Side-chain swaps in a minibinder against ribosomal protein bS6

The target is small ribosomal subunit protein bS6 from Actinomycetota.

Target sequence: MRNYECMVILEPALETDALDALIAKFSDVALKNGGKIENVNKWGKRRLAHQIGQNTDGYYAVFDLLGENQTISELDRILKITDGVIRHMIIRQGK

Starting binder: SEEELKAAKAKLVKEARETIEEAAKVAKKGPATEKEKKQFRRQLMAPLLQLSALGLMSTEGLEDLGNELIKILFPGEPDLRFEIIAFN

Computed backbone of the complex, before any changes:
Amino acid sequence: MRNYECMVILEPALETDALDALIAKFSDVALKNGGKIENVNKWGKRRLAHQIGQNTDGYYAVFDLLGENQTISELDRILKITDGVIRHMIIRQGK
Amino acid sequence: SEEELKAAKAKLVKEARETIEEAAKVAKKGPATEKEKKQFRRQLMAPLLQLSALGLMSTEGLEDLGNELIKILFPGEPDLRFEIIAFN
């Protein structure tokens, strides 16, 4: 298992329940694919430095996770096809 | 365009400067800890992800920029890397 962080920008118009449901969905994807969630940091709404489509704001969440290649591949795939996800980035952390 | 890329890079440098100033306060205690390194990598994700929205940089370009900023902030830490696995 390796340490990763995944930052996700979600549509800001989503209600709190929908935001929490998406966060739970992505957490579940990691768990079902050999990973573990260490923490979810909800940064909340932030102004985008550059408008993305019709959005001038985004909701930021950062997942601290342990996983394997399959964990990250499936999480990336799901993030790319899930409505409400504006952008995401996954980085490898050290130890 | 080149003008858009220049403006975005200038904004990234400004945000990285704020991160540098915070790191300098912590660095009074010596070399960066693993926790500080993790936090710095996390802090870089937001500006780099916003920069990627311009569509003007590849994954490798964004990764190289992150590592150049790390070299500036932590010149004695050759093991401190910024590695992008995926983004969209």

All structures and effects of sequence changes described here are computed predictions rather than measurements.

1. Problem: With the starting binder as the working design, state whether R41->T + Q50->W is favourable or unfavourable for predicted binding. Solution: Strongly unfavourable. Binder R41, on helix 2, normally hydrogen-bonds to target Q93, and binder Q50 to target Y60 and the A49 backbone. The variant cannot be placed reliably, so blaming the loss of those bonds is conjecture. Neither swap is kept.

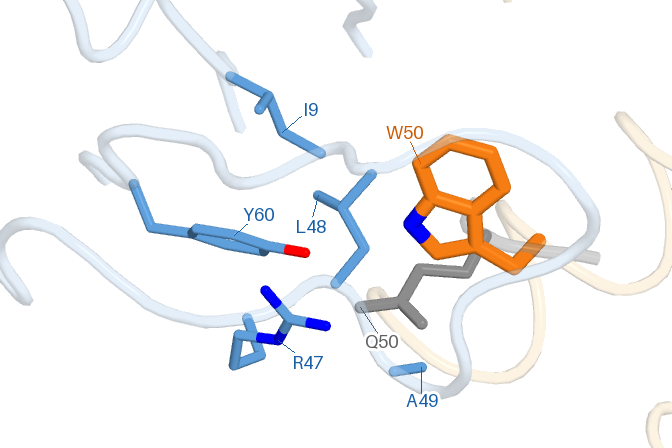
Binder Q50->W, old side chain gray and new orange, with target I9, R47, L48, A49 and Y60 in blue. Here and below, any dashes link polar atoms that lie close in one sampled model; only those that persist from model to model count as bonds in the text.

2. Problem: Is modelled complex formation favoured or disfavoured by R41->S + A46->W? Solution: Disfavoured. Binder S41 hydrogen-bonds to target E5 as well as Q93, while binder W46 trades alanine's contact with target M7 for W43 and Y60. Tryptophan may be too bulky here, though either swap could be responsible. The working design stands.

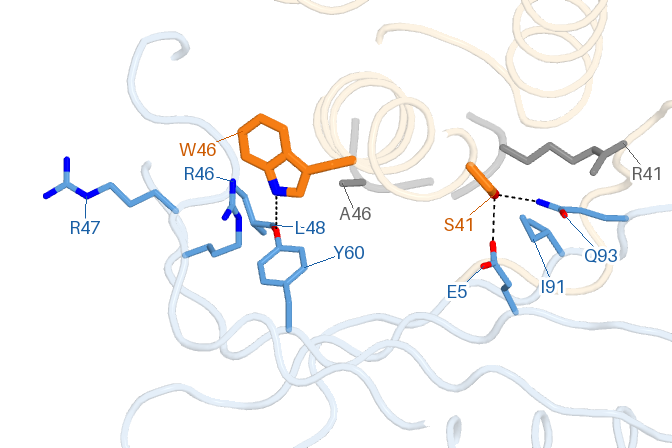
Binder A46->W + R41->S with target E5, Y60 and Q93.

3. Problem: In your opinion, does R42->H + I85->V push predicted affinity up or down? Solution: Neither direction, it seems. Binder H42 gives up salt bridges to target E5 and D64, but hydrogen-bonds to E5 and still rests against W43 and V62. On the binder's strand, V85 loses target I72 and I91 while preserving the backbone bond to I90. The pair looks tolerated but is not adopted.

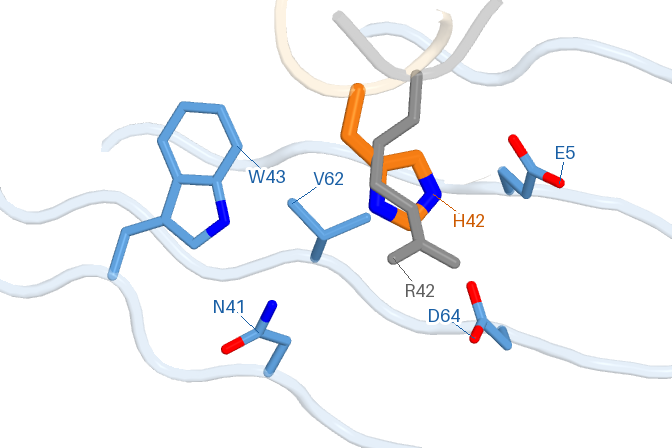
Binder R42->H with target E5, W43, V62 and D64.

4. Problem: State whether M45->S + E83->V is favourable or unfavourable for computed binding. Solution: Unfavourable. Binder M45, on helix 2, spans the target's hydrophobic M7, M89 and I91; serine keeps only M7 and adds a hydrogen bond to target E5. Binder loop residue 83 retains its backbone bond to target R92 but forfeits the salt bridge. The binder also shifts. Both losses plausibly matter, and the pair is dropped.

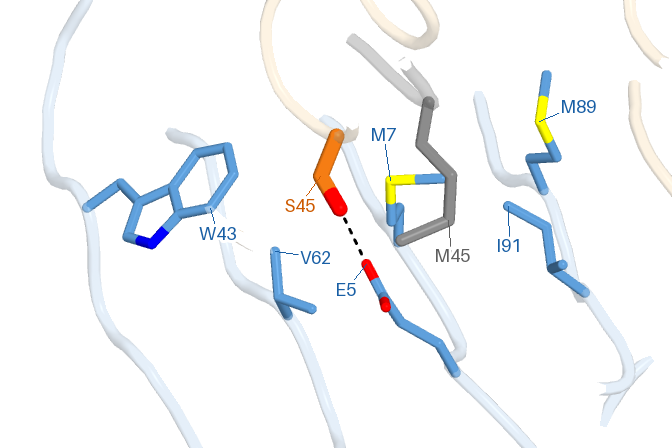
Binder M45->S with target E5, M7, M89 and I91.

5. Problem: Is predicted complex formation favoured or disfavoured by R42->K + A53->G? Solution: Disfavoured. Binder K42 forms a salt bridge only to target D64, whereas arginine also engages E5. Binder A53 nestles against target I52 and R87, but glycine merely grazes R87 and may also loosen helix 2. The working design is unchanged.

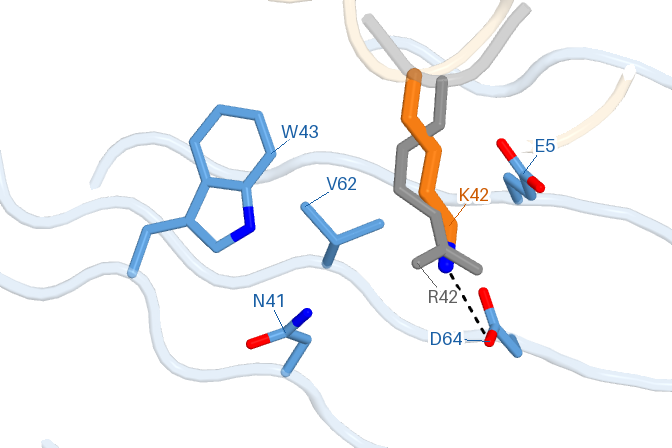
Binder R42->K with target E5, W43, V62 and D64.

6. Problem: Would you expect M45->Q + A46->D to push affinity up or down? Solution: Sharply down, the prediction says. Both original binder residues touch target M7. No dependable arrangement emerges for the variant, but polar and charged groups probably suit this greasy patch poorly, since burying them strips away their water. Both swaps are discarded.

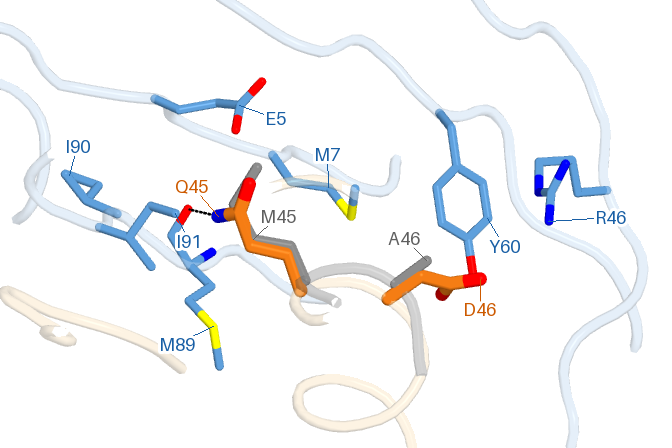
Binder M45->Q + A46->D with target E5, M7, M89 and I91.

7. Problem: State whether M45->R + S52->A is favourable or unfavourable for modelled binding. Solution: Highly unfavourable. Arginine puts a charge where binder M45 meets hydrophobic target residues, and alanine removes the hydroxyl of binder S52, a hydrogen-bond partner of target R87. These are only possible causes, as the variant's placement is uncertain. Neither swap carries forward.

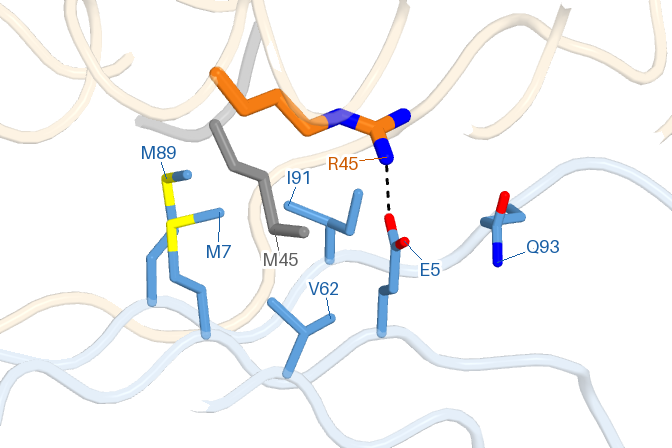
Binder M45->R with target M7, M89 and I91.

8. Problem: Is computed complex formation favoured or disfavoured by D79->G + A86->I? Solution: Strongly favoured. Binder loop position 79 has no consistent target contact before or after. Binder I86 has none either, although alanine touches target D76 and pairs with the I90 backbone. Local contacts therefore do not explain the gain. Elsewhere, binder L5 meets target H50, and binder A8 and L12 meet target A49, suggesting that helix 1 seats better. This becomes the working design.

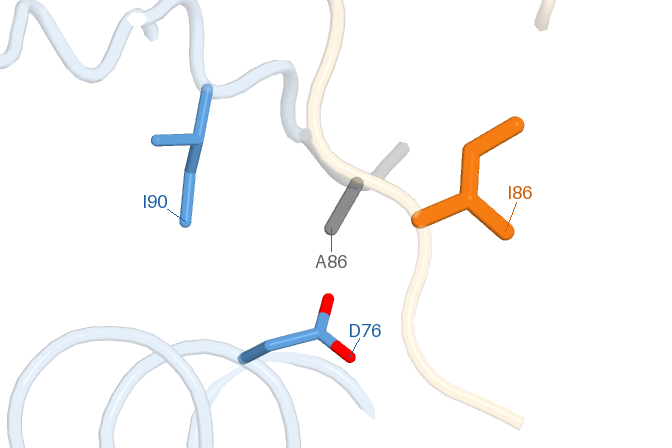
Binder A86->I with target D76 and I90.

9. Problem: State whether E4->Q + F82->L is favourable or unfavourable for predicted binding. Solution: Very unfavourable. Binder position 4 loses a glancing touch on target H50, and binder L82 meets target I91 as phenylalanine does. Binder A8 and L80 lose target A49 and G94, respectively. Such modest changes hardly account for so large a fall. The pair is set aside.

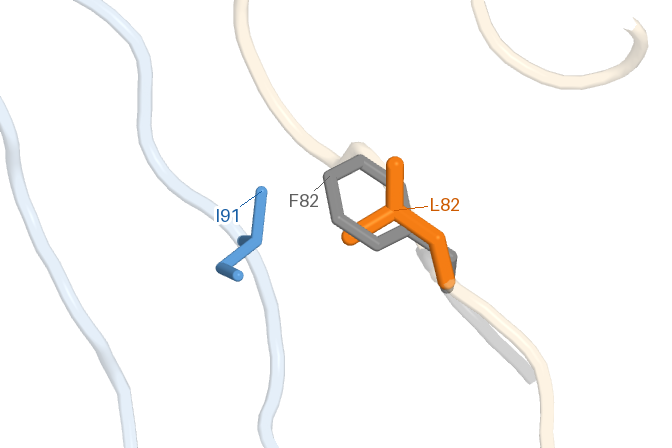
Binder F82->L with target I91.

10. Problem: Is modelled complex formation favoured or disfavoured by L12->I + R42->Y? Solution: Disfavoured. Binder position 12 touches target A49 either way. Binder Y42 keeps target W43 and V62, adds packing against E5 and N41, and hydrogen-bonds to D64, which may not repay the loss of both salt bridges. The working design stays.

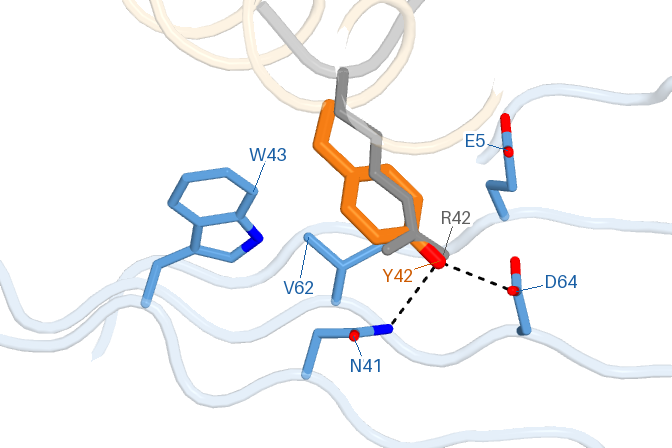
Binder R42->Y with target E5, N41, W43, V62 and D64.

11. Problem: In your view, does R42->M + L49->H push computed affinity up or down? Solution: Far down. Binder M42 still lies against target W43 and V62 but cannot form salt bridges with E5 or D64. Binder H49 retains leucine's contacts with target M7, I9 and M89, yet its polar ring probably suits these hydrophobic neighbours less well. Neither swap is retained.

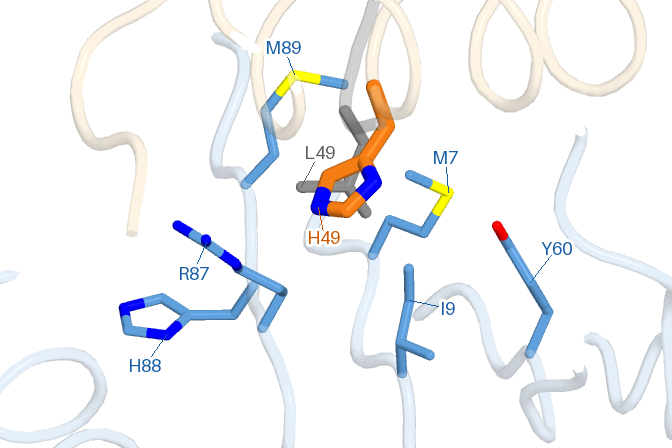
Binder L49->H with target M7, I9, R87 and M89.

12. Problem: State whether L12->V + A53->Q is favourable or unfavourable for expected binding. Solution: Strongly unfavourable. In the working design, binder L12 touches target A49 and binder A53 touches target R87. Valine might fall short, or glutamine crowd the interface, but there is no trustworthy structure of this complex to check. The pair is dropped.

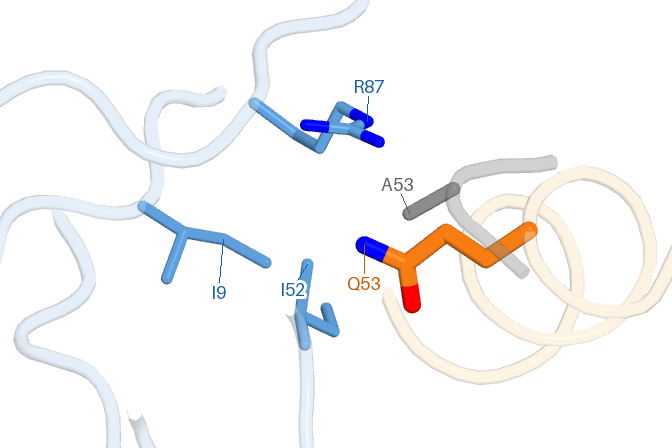
Binder A53->Q, overlaid on the earlier design's pose, with target I9, I52 and R87.

13. Problem: Is predicted complex formation favoured or disfavoured by S52->F + A53->Y? Solution: Heavily disfavoured. Binder S52 only brushes target M89, and binder A53 rests on target R87. The rings reach further: phenylalanine to target R87, H88 and M89, tyrosine to target I9, L48, T56 and others. However, binder R42 loses its salt bridge to target E5, and binder A8 leaves target A49. Added bulk may thus disturb the fit elsewhere. The working design stands.

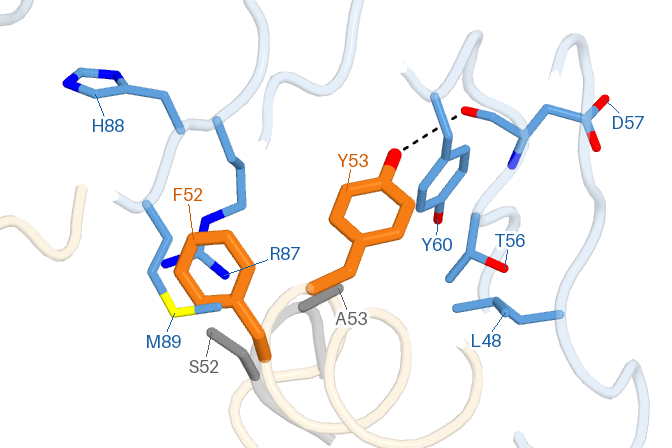
Binder A53->Y + S52->F, the old binder overlaid on the new pose, with target L48, T56, D57, R87 and M89.

14. Problem: Do you think R42->H + F87->Q pushes modelled affinity up or down? Solution: Up. Binder H42 replaces the salt bridges with hydrogen bonds to both target E5 and D64, while staying against W43 and V62. Binder Q87 abandons phenylalanine's contacts with target I72, S73 and D76 and only skims H88 and M89. Binder M45 also gains target M89. Histidine's bond to D64, absent in trial 3, may help, but neither swap is tested alone. Both join the working design.

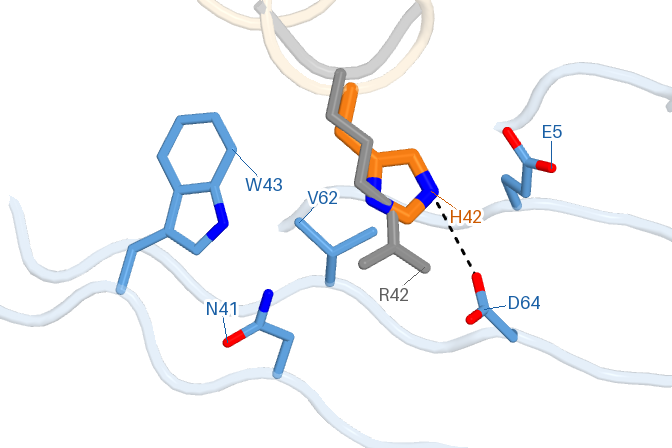
Binder R42->H with target E5, N41, W43, V62 and D64.

15. Problem: State whether M45->W + I85->F is favourable or unfavourable for computed binding. Solution: Very unfavourable. Binder W45 gains a hydrogen bond to target E5 but loses M89. Binder F85 keeps the backbone bond to target I90 and adds Y4 and I72. Binder K38, R41 and H42 each lose some packing, hinting that the bulk unsettles helix 2. Both swaps are discarded.

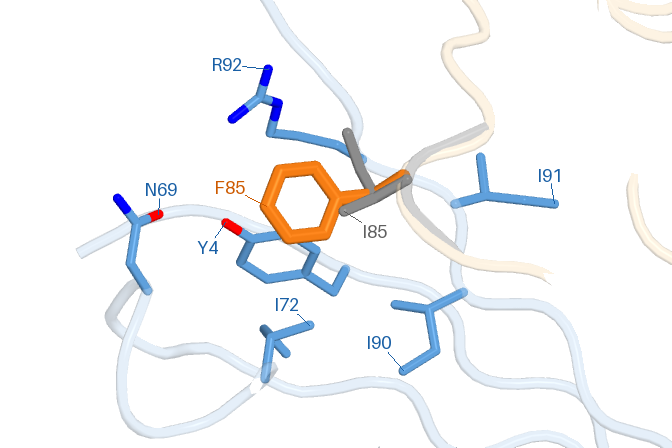
Binder I85->F with target Y4, I72, I90 and R92.

16. Problem: Is modelled complex formation favoured or disfavoured by L5->N + H42->I? Solution: Disfavoured. Binder N5 scarcely reaches target H50, which leucine leans against. Binder I42 keeps target W43 and V62, but its side chain cannot hydrogen-bond to E5 or D64. Either loss could explain the decline, and neither swap is kept.

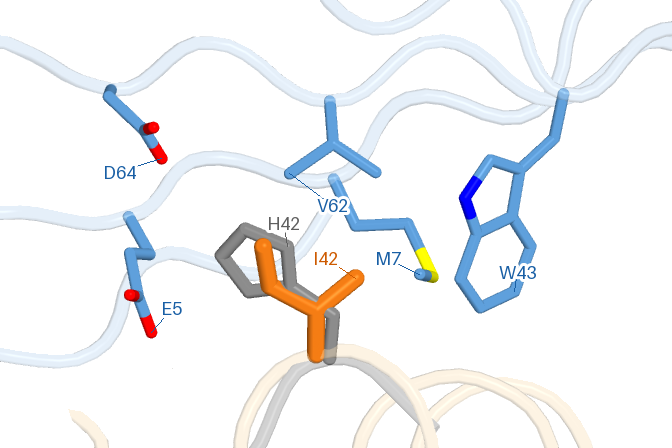
Binder H42->I with target E5, W43, V62 and D64.

The best design overall comes from trial 14, carries R42->H + D79->G + A86->I + F87->Q, and is predicted to bind far better than the starting binder.

Final sequence: SEEELKAAKAKLVKEARETIEEAAKVAKKGPATEKEKKQFRHQLMAPLLQLSALGLMSTEGLEDLGNELIKILFPGEPGLRFEIIIQN

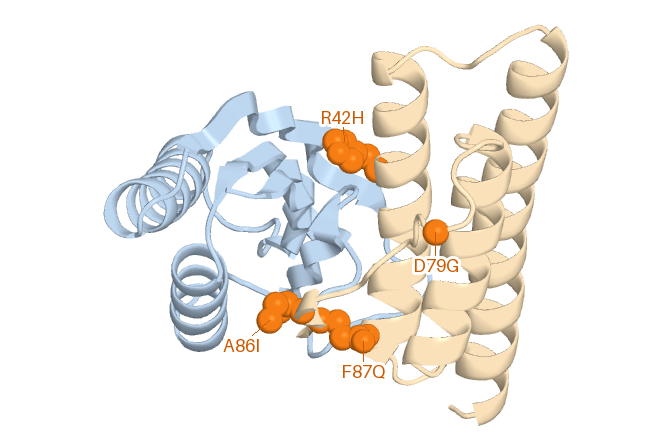
The final complex, target pale blue and binder pale orange, with side chains that differ from the start as orange spheres.

The predictions favour a hydrophobic centre on binder helix 2, with M45 and L49 covering target M7, I9, M89 and I91, flanked by small alanines at binder positions 46 and 53. Beside this centre they favour polar partners. Histidine or arginine at binder position 42 lies against target W43 and V62 while bonding to E5 and D64; every less successful replacement there lacks the bond to E5. Binder R41 bonds to target E5 and Q93, and binder Q50 to target A49 and Y60.

At the edges, the favoured design sets nonpolar binder L5, A8 and L12 against target A49 and H50, and binder F82 against target I91. Binder E83, I85, I86 and N88 pair with the target backbone at R92, I90 and H88, with the glutamate adding a salt bridge to R92.

Because all swaps come in pairs, these preferences are inferences. The predictions argue against polar or charged residues in the hydrophobic centre, large rings at binder positions 45, 46, 50, 52 and 53, and purely hydrophobic side chains at 42, even when such swaps add contacts.